The target is a bacterial acylphosphatase.

Target sequence: MTELPGNQRRVHLLIHGVVQGVGFRFFVERHAKDLGLKGWVRNVANGAVEVLVEGPAEALDRLVQLCHQGPRGAMVESVRATWAAARGEFARFEIRPTAAAPLRDEPAT

Starting nanobody, numbered sequentially along the chain: QLQLVESGGGLVQAGGSMRLSCAASRNTSSLFTGWHRQAPGKQRELVAKILKKVEIFADSVKGRFTISRDNTKNTVYLQMNSLKVEDTAVYYCAAYNVDTTKRYWGQGTQVTVSS

Co-folded model of the target and the binder:
Amino acid sequence: MTELPGNQRRVHLLIHGVVQGVGFRFFVERHAKDLGLKGWVRNVANGAVEVLVEGPAEALDRLVQLCHQGPRGAMVESVRATWAAARGEFARFEIRPTAAAPLRDEPAT
Amino acid sequence: QLQLVESGGGLVQAGGSMRLSCAASRNTSSLFTGWHRQAPGKQRELVAKILKKVEIFADSVKGRFTISRDNTKNTVYLQMNSLKVEDTAVYYCAAYNVDTTKRYWGQGTQVTVSS
């Protein structure tokens, strides 16, 4: 059973491996734009690539599969993803500056 | 052409743990394979899914549930810890081919979390 069209989701990805210095961010940007997805990609100082992106569920699954493959020269060891409802926060897809640390989970209260 | 059979459901007290199994009739390592759930009066939602080195979790279960695959048994496991009453639902095993968009579903197994 296929999900309904227009079902908007949000996914946060942490990509570990030999993933920096291999064109990964440009690879993600190109595919996200081709898929009509909005959000951002960046390097993290710990060596990971981080993506936060919104769009139709099917397009997000495709982007995640592409990130598992990565560009030529990359060696992806793991992709950790968190799936949530979209918040409508992004107007475009962009590459952001390198961050010192990835986004943190919301603290338990 | 692909059959998925869930097992391991039942009744558990809040704070408890439970492991679900999904046995596939053939290898599913090239498919997103995992779990969706549907509580009474709610829409079916993703719980967790795995594809090779990719693990995806719903935000509501992150940190409490884990997913794993045993390729020698064609089986995917959902380990559910720190269970809450709101985790009560029918849990469906699902497999999904991203390239063809074909989906496969199991018959579902009831998980009931009592206070």

All structures and binding effects described here were predicted by computation, not measured.

## F57W and D99N

The first variant combined F57W in the nanobody's CDR2 with D99N in CDR3, and was predicted to be beneficial. Trp57 kept the backbone hydrogen bonds that Phe57 had made with target Ala81 and Trp83. Neutral Asn99 gave up a salt bridge to target Arg62, while binder Glu55 gained one to target Arg80. Neither mutation could be credited alone, and both entered the parent sequence.

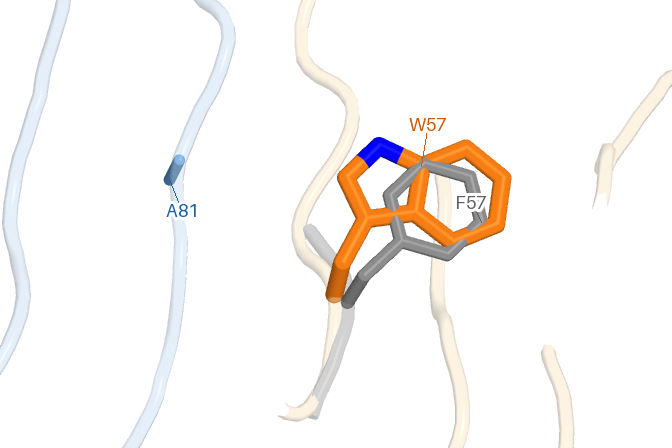
F57W beside target Ala81, with the old side chain in gray, the new one in orange and the target in blue. These views use one predicted model apiece and draw its polar contacts as dashes; the text counts only contacts that most of the models share.

## E55Y and N99D

Pairing E55Y in CDR2 with the reversion N99D had a positive predicted effect. Tyr55 retained the backbone bonds to target Val79 and Ala81, and lay against target Arg80 in place of the salt bridge, an arrangement that suits an aromatic ring. Asp99 recovered its bridge to target Arg62. Either change may have helped, and this variant became the parent sequence.

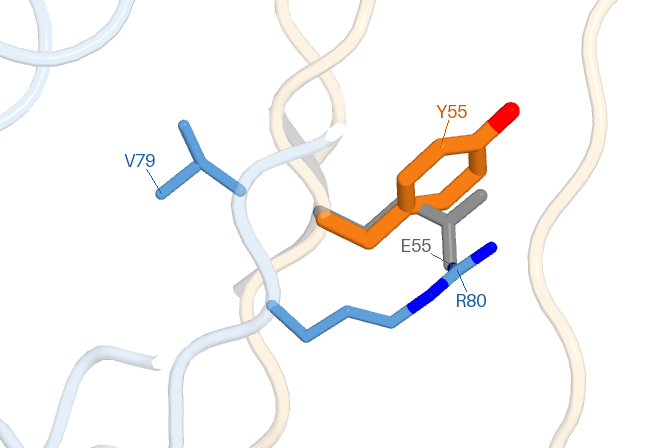
E55Y with target Val79 and Arg80.

## V98S

V98S in CDR3 was predicted to be strongly deleterious. Val98 had rested against Asp61, Arg62 and Gln65 on a target helix, and the serine variant could not be placed reliably. Even polar residues offer carbon-rich stems to pack against, and serine was probably too small and polar to cover them.

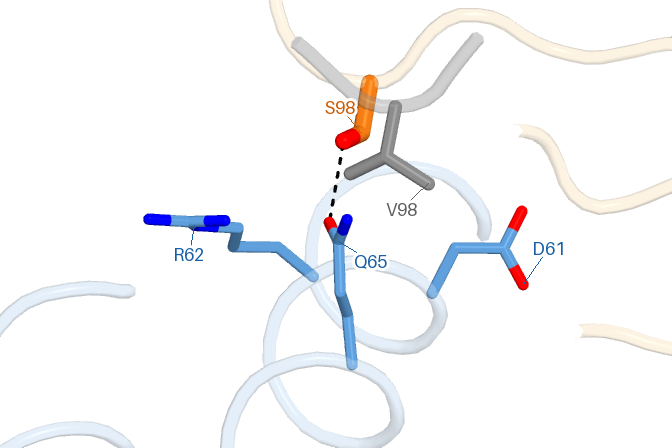
V98S facing target Asp61, Arg62 and Gln65.

## I56V and Y96D

With I56V in CDR2 and Y96D in CDR3, the variant was far inferior by the score. Ile56 had contacted target Ala81 and Trp83, and Tyr96 had touched target Asp61. No dependable complex emerged, but valine may have left a gap, or the new aspartate may have been repelled by Asp61.

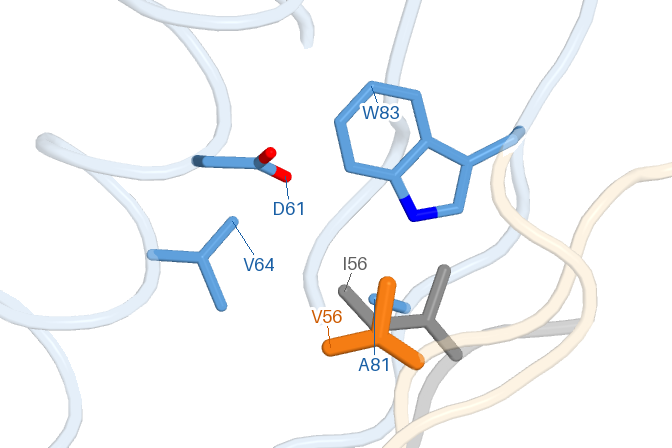
I56V among target Asp61, Val64, Ala81 and Trp83.

## K49S and A58R

The predicted effect of K49S and A58R, both in CDR2, was sharply negative. Serine could not replace the salt bridge from Lys49 to target Asp61, and arginine added bulk where Ala58 had only grazed target Trp83. With the variant's placement uncertain, either remained a plausible cause.

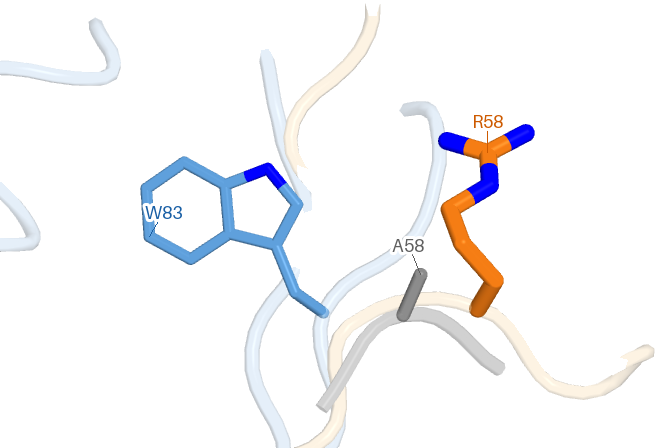
A58R near target Trp83, with the variant overlaid on the parent's pose.

## K53R and D99Y

Together, K53R and D99Y were predicted to be very harmful. In CDR2, Lys53 had touched target His68 and Glu77 and hydrogen-bonded to the backbones of Val76 and Val79. Arginine kept the charge but changed the shape of the tip, while Tyr99 removed the charge that paired with target Arg62. There was no trustworthy model to show which mattered.

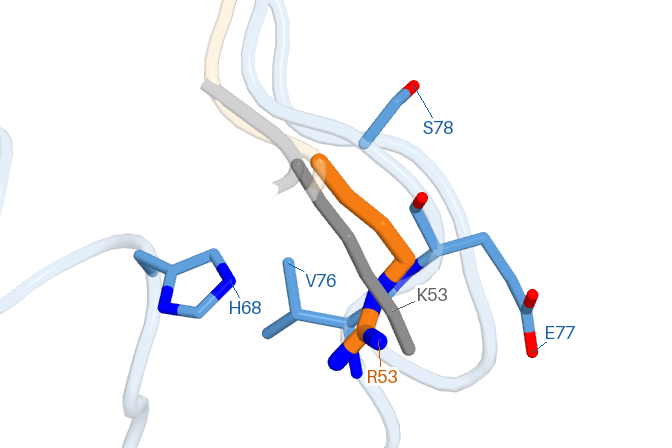
K53R alongside target His68, Val76, Glu77 and Ser78.

## V54T

The single CDR2 mutation V54T was far inferior to the parent sequence by the score. Val54 had nestled among target Val64, His68 and Val79, between helix and strand. Threonine is nearly the same shape but swaps a methyl for a hydroxyl. Although the new geometry was unresolved, this suggested a cost for putting a polar group in a largely nonpolar spot.

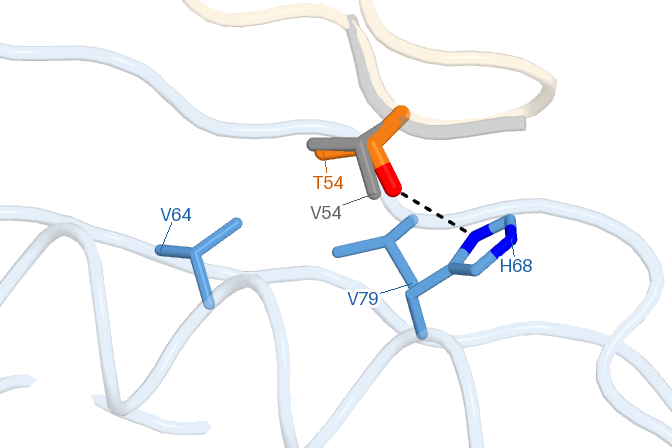
V54T among target Val64, His68 and Val79.

## I56M and V98H

Combining I56M with V98H had a large negative predicted effect. Both replaced compact, branched side chains, one against target Ala81 and Trp83 and the other against the target helix. Flexible methionine or bulky histidine may have fitted poorly, though no convincing binding arrangement was available to inspect.

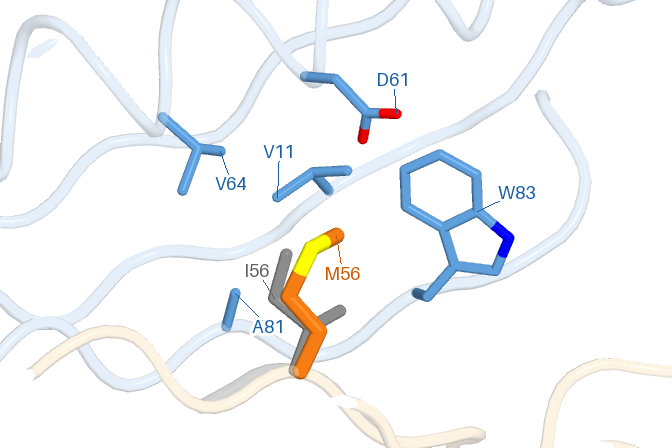
I56M with target Val11, Asp61, Val64, Ala81 and Trp83.

## L51Y and Y96A

L51Y in CDR2, made with Y96A, was predicted to be neutral. Leu51 had touched target Gln65, and the larger tyrosine reached His68 as well. Ala96 lost the contact with target Asp61. Both positions may be tolerant, or a gain may have offset a loss. The parent sequence stayed unchanged.

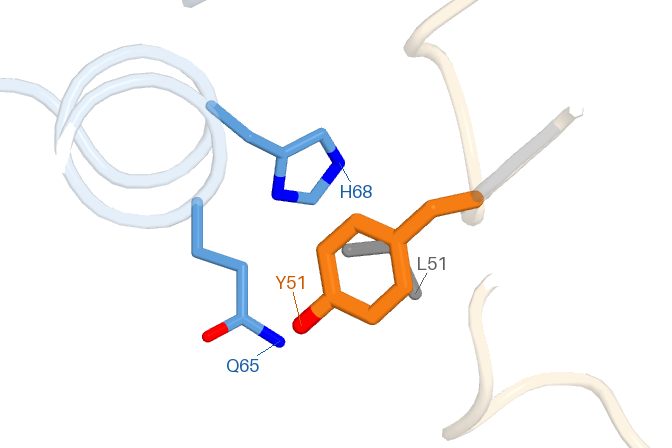
L51Y next to target Gln65 and His68.

## W57F and R103G

The reversion W57F, joined by R103G in CDR3, was predicted to be highly deleterious. Phe57 kept its backbone bonds but lacked the contact Trp57 made with target Arg80 in the parent. Arg103 had only brushed target Glu58, and glycine made no lasting contact. Binder Lys53 also lost its bond to target Val76, and binder Val98 its contact with target Gln65. The smaller ring or a floppier CDR3 could have been responsible.

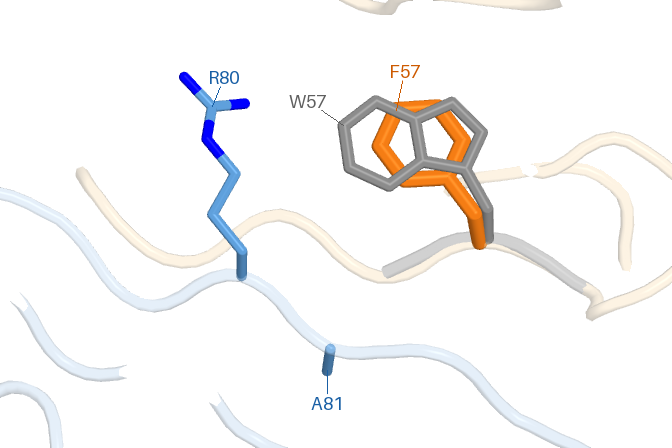
W57F beside target Arg80 and Ala81.

## K52S and I56N

A variant carrying K52S and I56N in CDR2 was inferior by the score. Ser52 hydrogen-bonded to target His68, which lysine had leaned on, and Asn56 kept its contacts with target Ala81 and Trp83 while adding a hydrogen bond to the latter. However, binder Leu51 lost target Gln65, and binder Lys53 lost target His68 and Val76. The new bonds apparently did not repay these losses or the cost of placing an amide on a nonpolar patch.

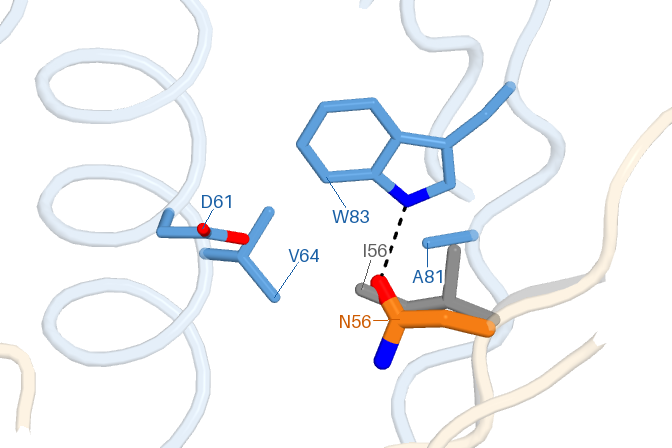
I56N among target Asp61, Val64, Ala81 and Trp83.

## I56A and V98E

I56A with V98E was predicted to be severely harmful, and yielded no reliable complex. Alanine removed most of the side chain that had reached target Ala81 and Trp83. Glutamate brought a negative charge to a position beside target Asp61, so lost packing and repulsion were both possible.

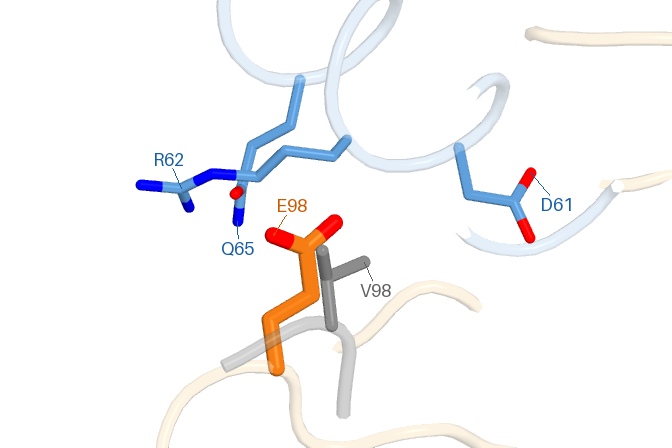
V98E near target Asp61, Arg62 and Gln65, with the variant superimposed on the parent's pose.

## F32L and Y55D

For F32L in CDR1 plus Y55D, the predicted effect was strongly negative. Phe32 had covered target Asp61 and Val64, and Tyr55 had lain against target Arg80. The binding mode became uncertain. Losing either ring may have cost packing, and aspartate's poor fit to β-strands may have disturbed the backbone pairing at position 55.

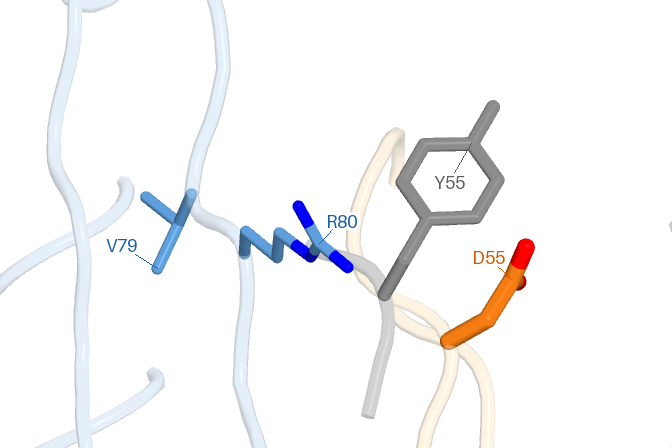
Y55D with target Val79 and Arg80.

## F32R

On its own, F32R was predicted to be very deleterious. Arginine could in principle pair with target Asp61, but no well-defined complex supported that. The phenyl ring had also covered target Val64, and a flexible, charged side chain was probably a poor substitute on that hydrophobic surface.

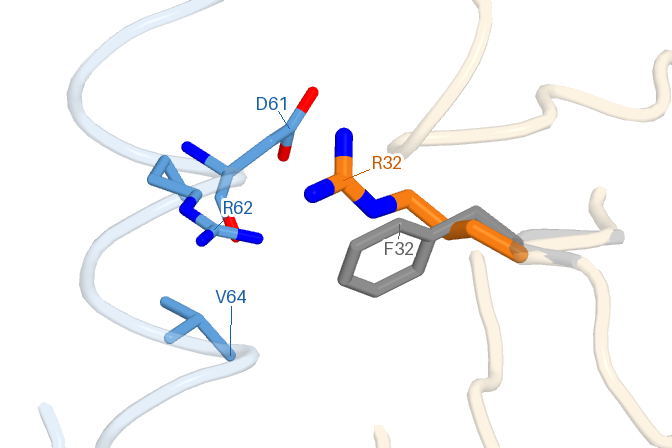
F32R near target Asp61, Arg62 and Val64, with the variant placed in the parent's pose.

## K52G

K52G was superior by the score. Lys52 had rested on target His68, which glycine hardly touched, and neighboring binder Lys53 traded its packing against His68 for a backbone hydrogen bond to it. Farther away, framework Lys62 lost its salt bridge to target Asp105. Glycine's backbone freedom may have let CDR2 settle more comfortably. The mutation joined the parent sequence.

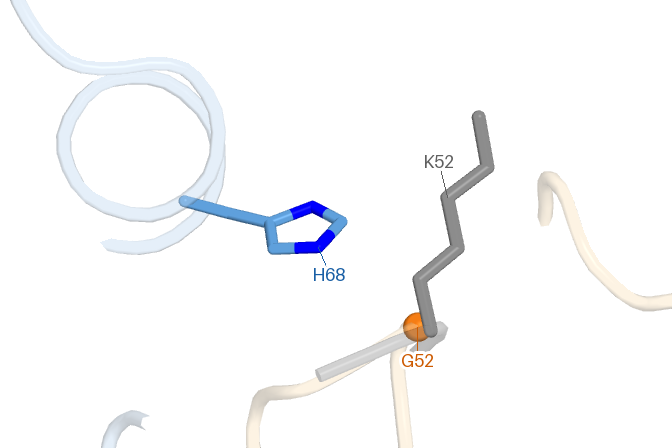
K52G beside target His68.

## Y55R and V98A

Against the updated parent sequence, Y55R with V98A was far inferior by the score. Arginine put a positive charge on the strand paired with target Val79 and Ala81, close to Arg80. Alanine trimmed the side chain that had covered target Asp61, Arg62 and Gln65. Repulsion and lost packing were plausible, but the model was too uncertain to confirm them.

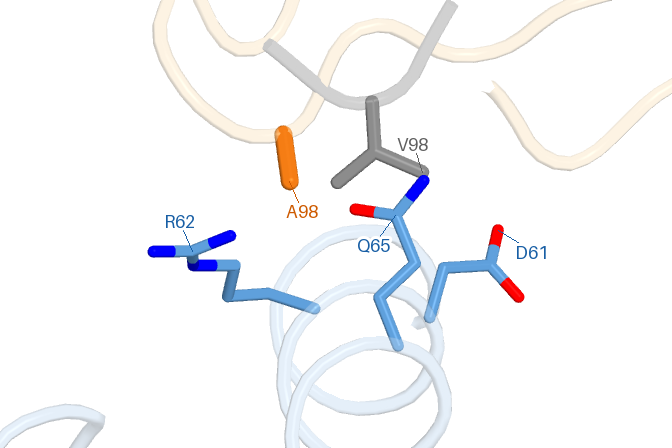
V98A facing target Asp61, Arg62 and Gln65.

## V54S and V98E

The pair V54S and V98E had a strongly negative predicted effect and gave no credible placement. Val54 had packed against target Val64, His68 and Val79, and Val98 against Asp61, Arg62 and Gln65. As with V54T and V98S, the likely problem was polar groups replacing snug hydrocarbon contacts.

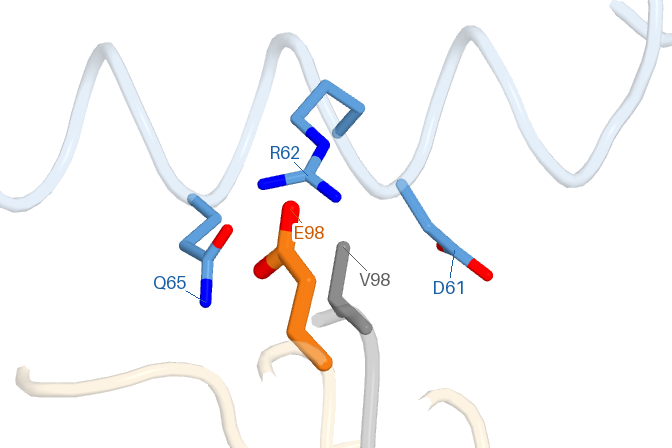
V98E with target Asp61, Arg62 and Gln65, with the variant overlaid on the parent's pose.

## F32W and I56P

Introducing F32W and I56P was predicted to be very harmful, and left the complex unresolved. Tryptophan may have crowded target Asp61 and Val64, where phenylalanine had fitted. Proline may have forfeited Ile56's contacts with target Val64, Ala81 and Trp83, or bent the binder strand between its hydrogen-bonded neighbors.

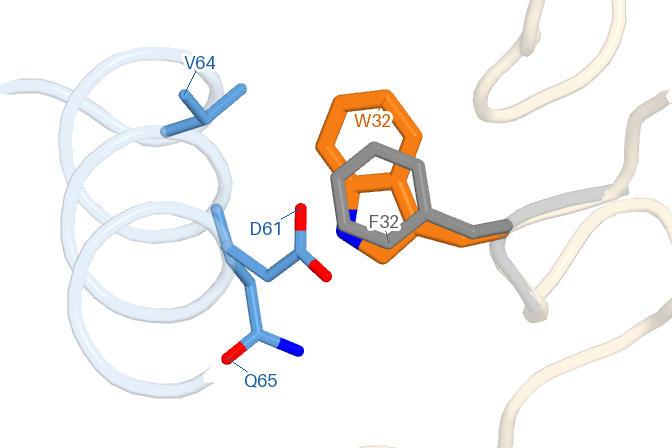
F32W near target Asp61, Val64 and Gln65, with the variant superimposed on the parent's pose.

## K53Y and A58H

K53Y and A58H were predicted to be strongly deleterious in combination. Tyr53 spread across target His68, Val76, Glu77 and Ser78 and kept the backbone pairing with Val79, but lost lysine's hydrogen bonds to His68 and Val76. His58, like alanine, scarcely reached target Trp83. The lost bonds may have outweighed the added packing, although neither mutation was tested alone.

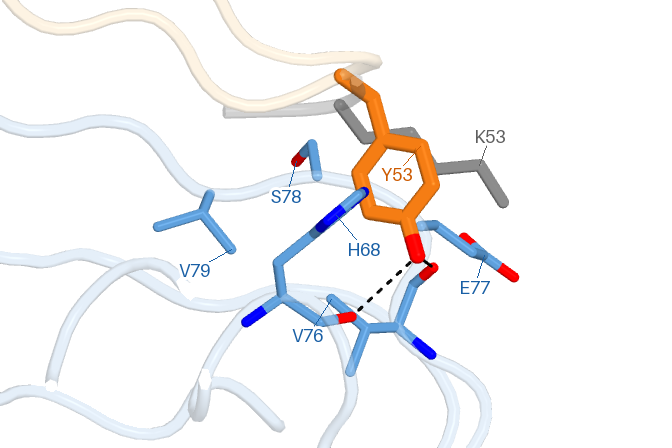
K53Y alongside target His68, Val76, Glu77, Ser78 and Val79.

## What the predictions favor

The best design carried K52G, E55Y and F57W. It was far superior to the starting nanobody by the score, and its interface was modelled with confidence.

Final sequence: QLQLVESGGGLVQAGGSMRLSCAASRNTSSLFTGWHRQAPGKQRELVAKILGKVYIWADSVKGRFTISRDNTKNTVYLQMNSLKVEDTAVYYCAAYNVDTTKRYWGQGTQVTVSS

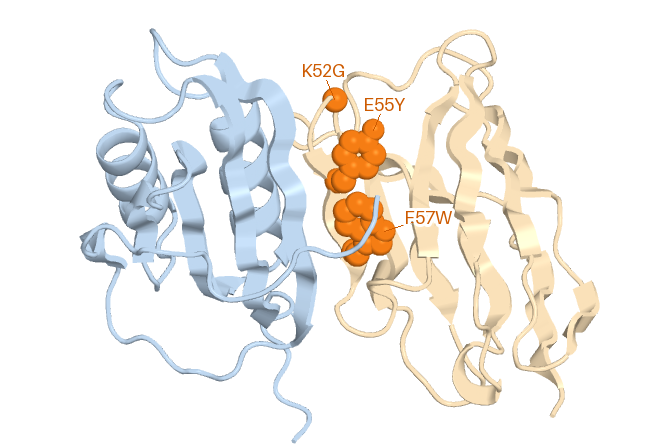
The final complex, with the target in pale blue, the binder in pale orange and side chains that differ from the start as orange spheres.

The predictions favor a binder that lays a strand along target Val79, Ala81 and Trp83, using the backbones of binder residues 53, 55, 57 and 59. Along it, they prefer nonpolar, branched Val54 and Ile56 facing the patch around target Val64. Aromatic residues at 55 and 57 accompanied improvements, though always with a second mutation, while glycine at 52 helped by itself.

Against the target helix, they favor binder Phe32 and Val98, which share with Val54 the clearest evidence from single mutations. The best model also kept Lys53's hydrogen bonds and two charge pairs, binder Lys49 with target Asp61 and binder Asp99 with target Arg62, although one improved variant lacked the second pair.

The predictions argue most directly against polar or charged replacements at binder positions 32, 54 and 98. Paired mutations also suggest caution about changing Lys49, Lys53 or Ile56, or putting strand-disrupting residues into the paired segment. Extra contacts alone did not make a design better, so the favored approach is to preserve the backbone pairing and the close nonpolar fit beside it.